Student: The target is a bacterial Pleckstrin homology domain-containing protein from Paenibacillus abyssi.

Target sequence: MKARIVITKHEMIISILPIYKKSIILESITYIKQIGIKPIQEFGGWGIRWNGKKQGLIMQGDEGVEIGISNGKSLVISSRNAEKIYNALNENWKLNRHSKK

Starting nanobody, numbered sequentially: QVQLQESGGGLVQAGGSLRLSCAASGNTDSIYLTGWYRQAPGKEREFVASIYFNGNTNYADSVKGRFTISRDNAKNTVYLQMNSLKPEDTAVYYCAVALSYDVDFGVELDYWGQGTQVTVSS

Folding the sequences together gives this model.
Amino acid sequence: MKARIVITKHEMIISILPIYKKSIILESITYIKQIGIKPIQEFGGWGIRWNGKKQGLIMQGDEGVEIGISNGKSLVISSRNAEKIYNALNENWKLNRHSKK
Amino acid sequence: QVQLQESGGGLVQAGGSLRLSCAASGNTDSIYLTGWYRQAPGKEREFVASIYFNGNTNYADSVKGRFTISRDNAKNTVYLQMNSLKPEDTAVYYCAVALSYDVDFGVELDYWGQGTQVTVSS
């Protein structure tokens, strides 16, 4: 299972072909963290998971990002490109929050 | 859909200056990045300069210090100020836009202009 992640000016689009697609509005993000992931301990395994408060898109590897959302829920994405995701989101997210004043 | 029209090219003596314009129309509020690329005869198209929607800029090493990219959001126009021009800057200059950043593939250019010729005589 591989996630394709595309970041626009306003949203992050996560696709896992053939059927899963999620869009997160950048303005709804409350925090972004670069994290290590322990799939079994945190989510009970790999794949599309949840644990009551966090949804996990848990692929191979132990690197990822955690994204807080204004509805109080969190999304965890594992990726070998976790640093690229973090950097792209952090830059765009800070500018969107600043420019919304 | 975004449409791009370059202008400002022409013939100039070495050491001279030109300013290129890239006017955008259509769905311009979705533009993530605008870039300038150039292609000389018999060569592959190469990156020149880019500007992100947040104002961050990048330049090819060959033009750093001589070229400046800028944007006028009210006119939906991106400019390339080219100073200290050299004969090796002779090329067709294209503007192009990307609407997104793909984490695996980086910036992919979605729309291109038709190009404007820049000729620098020695």
């Amino acid at each position: 299972m591989k996630a394709r992640i595309v970041i626009t000016k306003h949203e992050m689009i996560i696709s896992i072909l053939p059927i899963y697609k999620k869009s997160i509005i950048l303005e709804s993000i409350t925090y972004i963290k670069q994290i290590g992931i322990k799939p079994i301990q945190e989510f009970g395994g790999w794949g599309i998971r949840w644990n009551g408060k966090k949804q996990g898109l848990i692929m191979q590897g132990d690197e990822g990002v955690e994204i807080g959302i204004s509805n109080g829920k969190s999304l965890v994405i594992s990726s070998r490109n976790a640093e690229k995701i973090y950097n792209a989101l952090n830059e765009n997210w800070k500018l969107n929050r600043h420019s919304k004043k | 859909q975004v449409q791009l029209q370059e202008s400002g090219g022409g013939l100039v003596q070495a050491g001279g200056s030109l300013r290129l314009s890239c006017a955008a129309s259509g769905n311009t509020d979705s533009i993530y990045l605008t870039g300038w690329y150039r292609q000389a005869p018999g060569k592959e198209r190469e990156f020149v300069a880019s500007i992100y929607f947040n104002g961050n800029t990048n330049y090819a090493d060959s033009v750093k210090g001589r070229f400046t990219i800028s944007r006028d959001n009210a006119k939906n126009t991106v400019y390339l100020q080219m100073n200290s021009l050299k004969p090796e800057d002779t090329a067709v200059y294209y503007c192009a836009v990307a609407l997104s950043y793909d984490v695996d593939f980086g910036v992919e250019l979605d729309y291109w202009g038709q190009g404007t010729q820049v000729t620098v005589s020695s």

All structures and binding outcomes here are computed, not measured. What does F53Y+Y101F do?

Tutor: Predicted affinity is higher, and this becomes the running best. In CDR2, F53 lay against target K9 and N92; Y53 keeps K9, reaches L95, N96 and S99, and hydrogen-bonds to the N96 backbone. In CDR3, F101 loses contact with target A88 but keeps the backbone pairing with I7. The new hydroxyl at 53 plausibly helps, though this step cannot separate the edits.

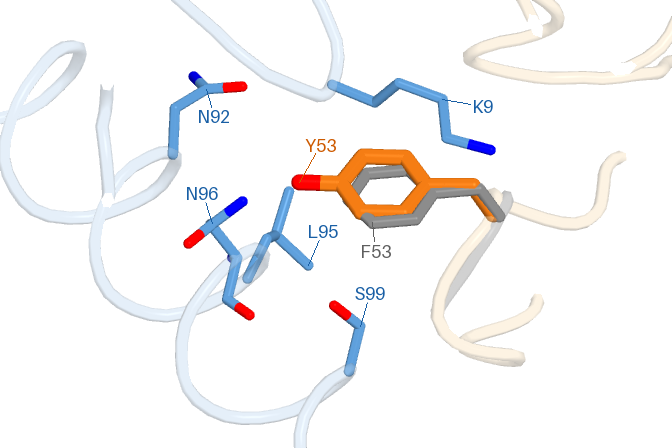
F53Y near target K9, N92, L95, N96 and S99, with the old side chain gray, the new orange and target residues blue. Here and below, any dashes link polar atoms that lie close in one sampled model; the discussion ignores those that don't recur across predictions.

Student: What about D102T on that design?

Tutor: It is a poorer predicted binder. D102 in CDR3 forms a salt bridge with target R4 and rests on V6. Uncharged threonine only grazes them, suggesting that the charge pairing matters.

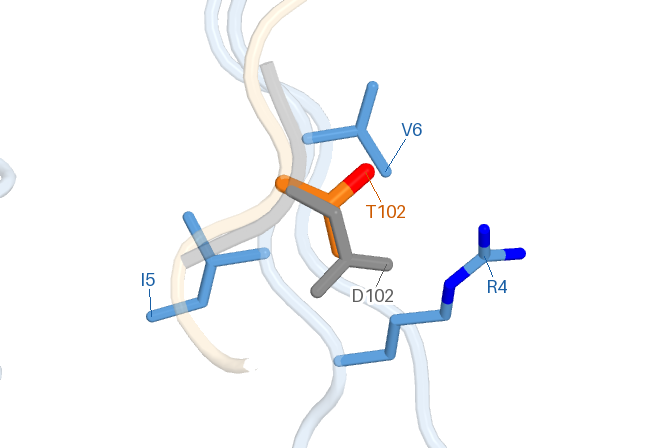
D102T beside target R4, I5 and V6.

Student: And D102R?

Tutor: Predicted affinity is far lower, and no reliable bound arrangement emerges. Arginine removes the salt bridge and probably repels target R4, which would explain why it fares worse than threonine.

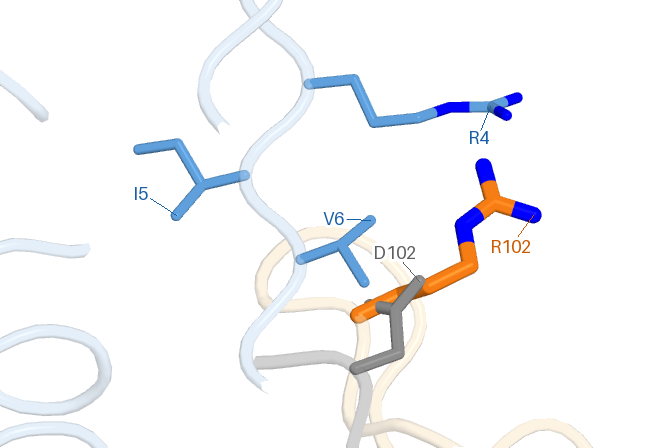
D102R beside target R4, I5 and V6.

Student: How does S100K fare?

Tutor: It is predicted to be roughly neutral, so the running best keeps serine. This CDR3 residue trades contact with target T8 for V6, while binder D102 loses V6. The changes may offset each other.

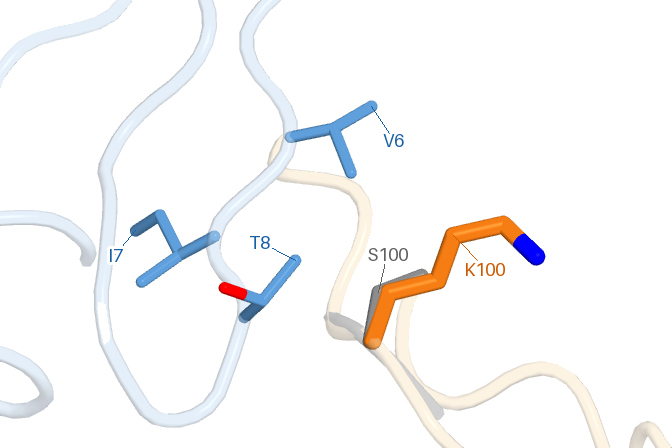
S100K with target V6, I7 and T8.

Student: And S100P?

Tutor: That is predicted to diminish binding sharply, leaving the nanobody's placement uncertain. Since lysine is tolerated, the likely problem is proline constraining the backbone just where binder F101 pairs with target I7.

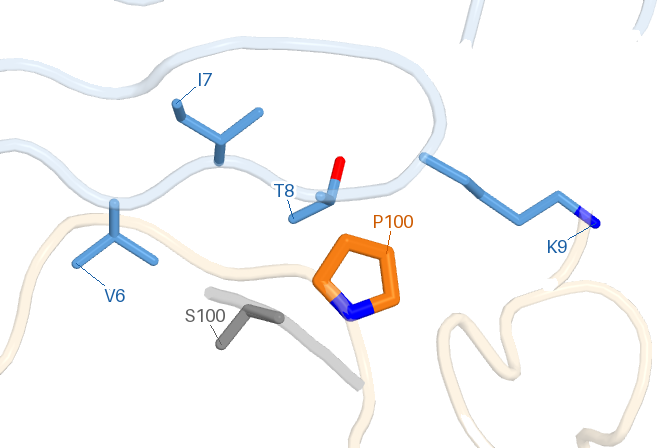
S100P with target V6 through K9.

Student: What happens with S30T+Y53L?

Tutor: The result is a much poorer predicted binder, with no dependable complex. S30 in CDR1 only brushed target K9, whereas Y53 lay against the target helix at L95, N96 and S99. Losing its ring and hydroxyl is the likelier cause, but neither edit is isolated.

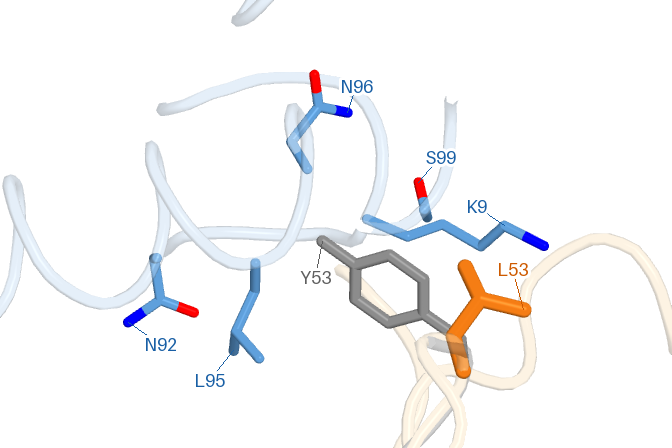
Y53L near target K9, L95, N96 and S99.

Student: How about Y53D+N56I?

Tutor: The pair is predicted to be strongly deleterious, and its contacts cannot be assigned. N56 in CDR2 hardly reached target L95. Aspartate at 53 would put a short, charged group by that leucine in place of a broad ring, though either edit could contribute.

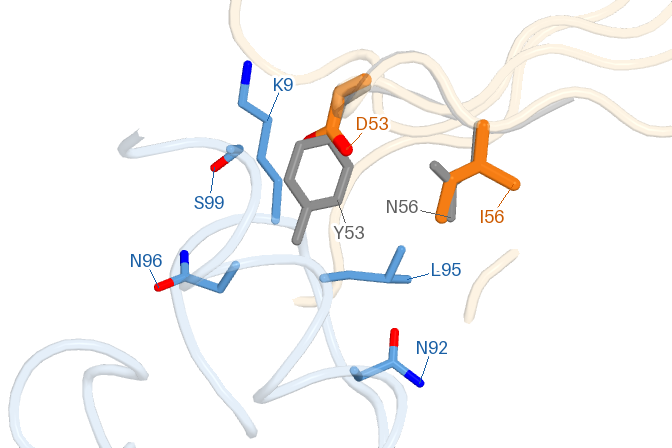
Y53D+N56I near target K9, N92, L95 and N96.

Student: What does D29I+L99P give?

Tutor: Far lower predicted affinity, without a settled binding geometry. D29 in CDR1 had a backbone hydrogen bond with target K9, and L99 in CDR3 skimmed target T8. Either edit might reshape its loop.

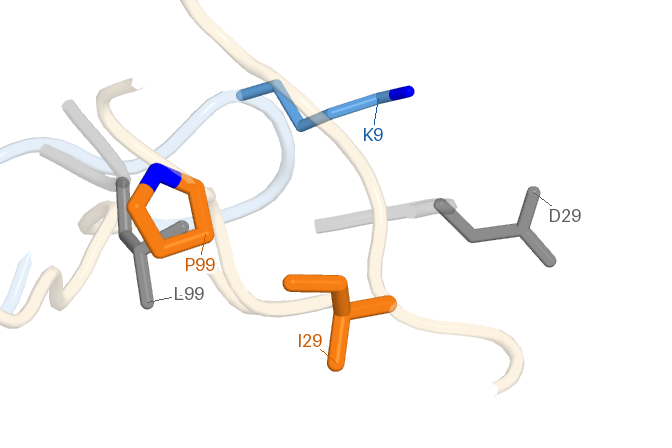
D29I+L99P with target K9.

Student: And Y32T?

Tutor: It is predicted to diminish binding greatly, and the complex becomes uncertain. Y32 in CDR1 hydrogen-bonds to target N92. Threonine also has a hydroxyl, but presumably cannot reach as far.

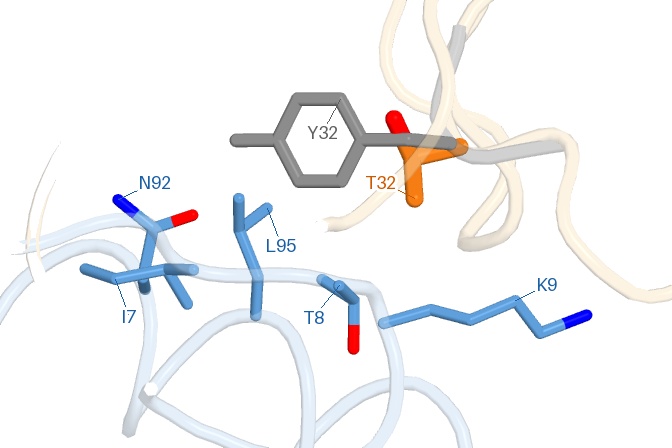
Y32T near target I7, T8 and N92.

Student: What is the effect of Y52M?

Tutor: Predicted affinity is lower. Y52 in CDR2 rests on target L95, while methionine merely grazes N92. Binder Y53 also loses target L95 and N96, hydrogen-bonding to N92 instead, and binder Y32 picks up target I7 and T8. The tyrosine at 52 may help seat its neighbor on the helix.

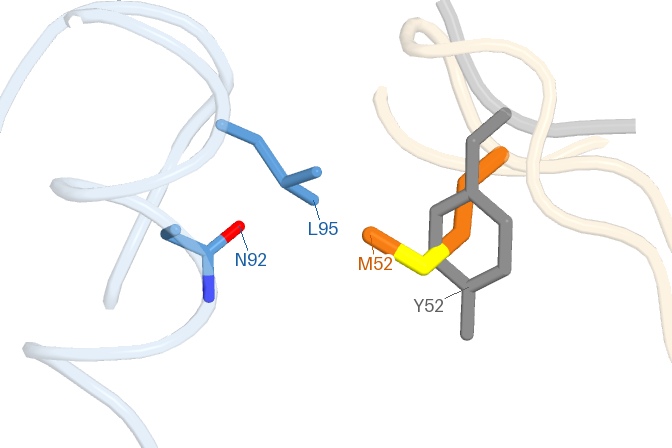
Y52M beside target N92 and L95.

Student: What about S100N+V103G?

Tutor: This is a far poorer predicted binder, with no trustworthy placement. S100 touched target T8. V103 paired backbones with target I5 and nestled among I5, I85 and A88. Glycine offers that hydrophobic patch no side chain and loosens the loop, making it the main suspect, although S100N may contribute.

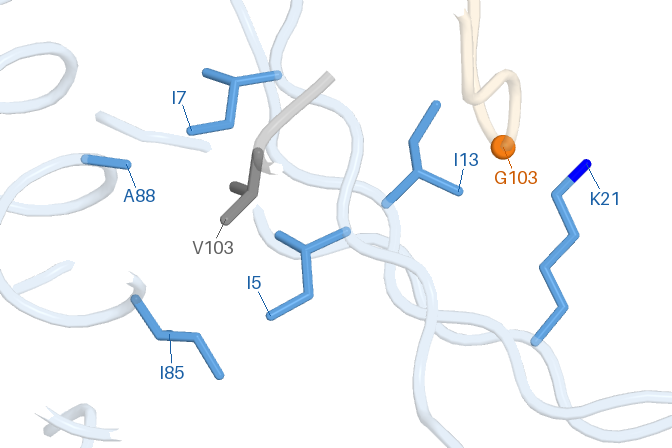
V103G among target I5, I7, I85 and A88.

Student: How does Y32F do?

Tutor: It is predicted to be severely deleterious. The ring contacts target I7, T8 and N92, but the hydrogen bond to N92 is gone. Binder Y52 and Y53 leave target L95, and Y53 loses its bond to N96, although binder V103 gains target I7 and K84. Taken with Y32T, this suggests that position 32 needs both ring and hydroxyl.

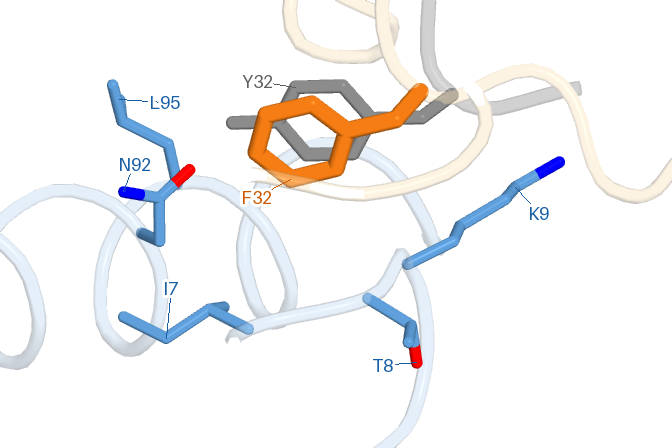
Y32F near target I7, T8, N92 and L95.

Student: And N54R+L99P?

Tutor: Predicted affinity is much lower, and no clear complex emerges. N54 in CDR2 sat against target L95 and S99, where arginine may be too bulky. Proline could also distort CDR3 near target T8. Both variants containing L99P fare badly, but neither isolates it.

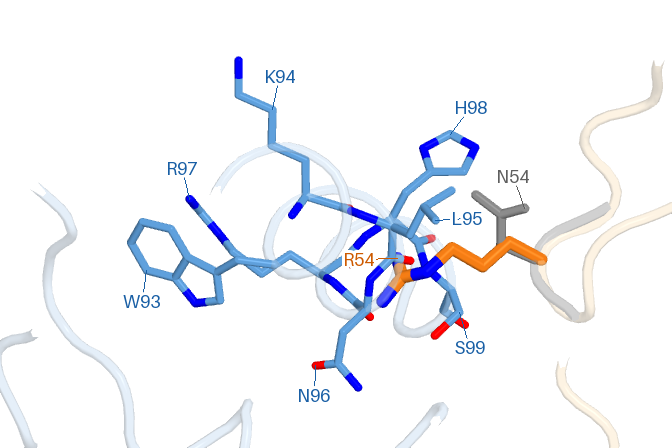
N54R alongside target W93 through S99.

Student: What comes of Y52F+Y53H?

Tutor: Together they are predicted to diminish binding steeply. F52 has no persistent contact with the target. H53 keeps target K9 and hydrogen-bonds to N92, but gives up L95, N96 and S99. Aromatic rings alone seem insufficient to hold CDR2 along the helix.

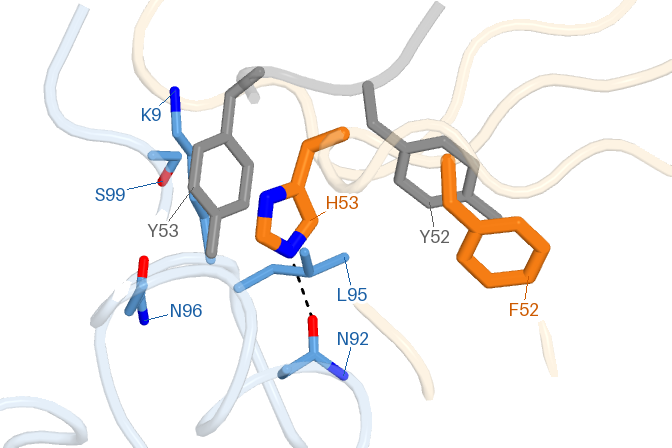
Y52F+Y53H near target K9, N92, L95 and N96.

Student: And Y32F+Y53F?

Tutor: That makes a much poorer predicted binder. F32 touches target T8 and N92, and F53 touches target K9 and L95, but the hydrogen bonds to N92 and N96 vanish. A new salt bridge from binder D29 to target K9 does not compensate. Y32F is already very costly alone, so the share due to Y53F is unclear.

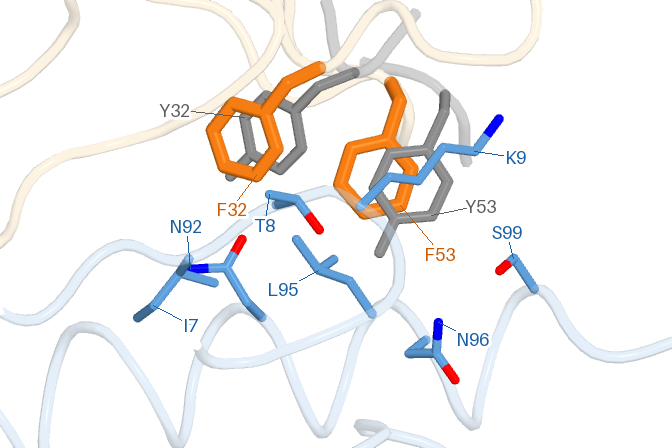
Y32F+Y53F with target T8, K9, N92, L95 and N96.

Student: How about Y53T+D102L?

Tutor: Predicted affinity is far lower, with the binding geometry unresolved. Threonine probably cannot span target K9 and the helix as tyrosine did, and leucine cannot form a salt bridge with target R4. Both losses may matter.

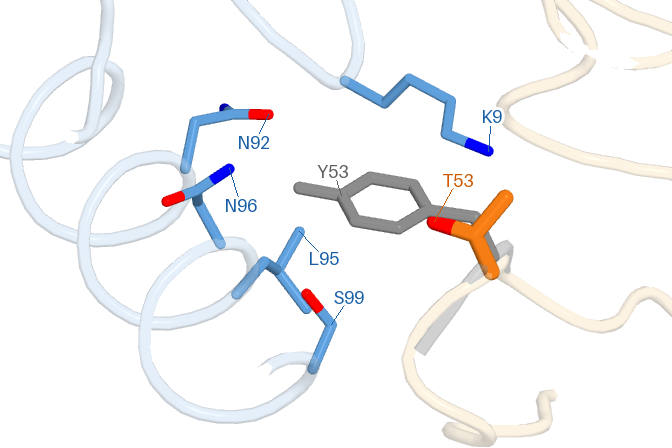
Y53T near target K9, L95, N96 and S99.

Student: What does E108R do?

Tutor: It is predicted to boost binding and joins the running best. E108 in CDR3 had no lasting target contact, while R108 lies near target R4. Like charges should repel, so the contacts do not explain the gain.

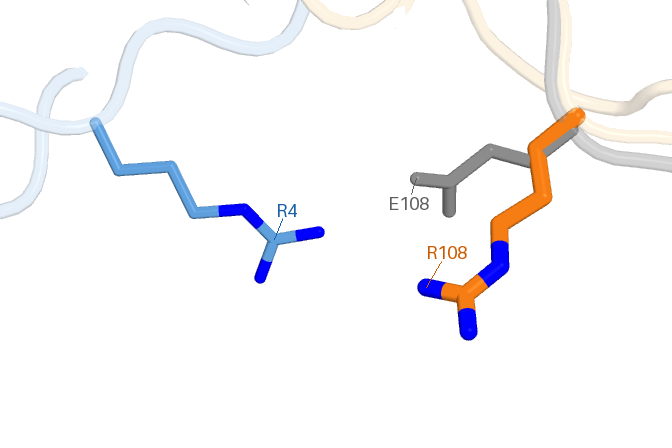
E108R near target R4.

Student: Which design is best overall?

Tutor: The one carrying F53Y+Y101F+E108R. Its predicted affinity is far higher than the starting nanobody's, with moderate confidence in the modelled interface.

Final sequence: QVQLQESGGGLVQAGGSLRLSCAASGNTDSIYLTGWYRQAPGKEREFVASIYYNGNTNYADSVKGRFTISRDNAKNTVYLQMNSLKPEDTAVYYCAVALSFDVDFGVRLDYWGQGTQVTVSS

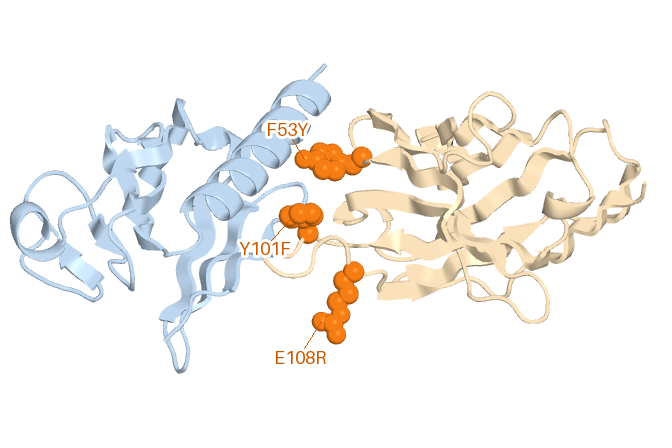
The whole final complex, with the target pale blue, the binder pale orange and the F53Y+Y101F+E108R side chains as orange spheres.

Student: What does this target want from a binder?

Tutor: Along the target helix, the predictions favor tyrosines. Binder Y32 hydrogen-bonds to target N92, Y52 covers target L95, and Y53 reaches from target K9 to the N96 backbone. Single edits support the tyrosines at 32 and 52, while the evidence for 53 comes from paired edits.

Along the target strand, they favor a CDR3 whose backbone at 101 and 103 pairs with target I7 and I5, an acidic residue at 102 facing target R4, and probably a hydrophobic side chain at 103 against target I5, I85 and A88. Binder position 100 accepts serine or lysine, and arginine is preferred to glutamate at 108 for unclear reasons.

They disfavor replacing those tyrosines, even with similar rings, removing or reversing the charge at 102, and placing proline at 100. Proline at 99 and glycine at 103 also look risky, though each appears only alongside another edit.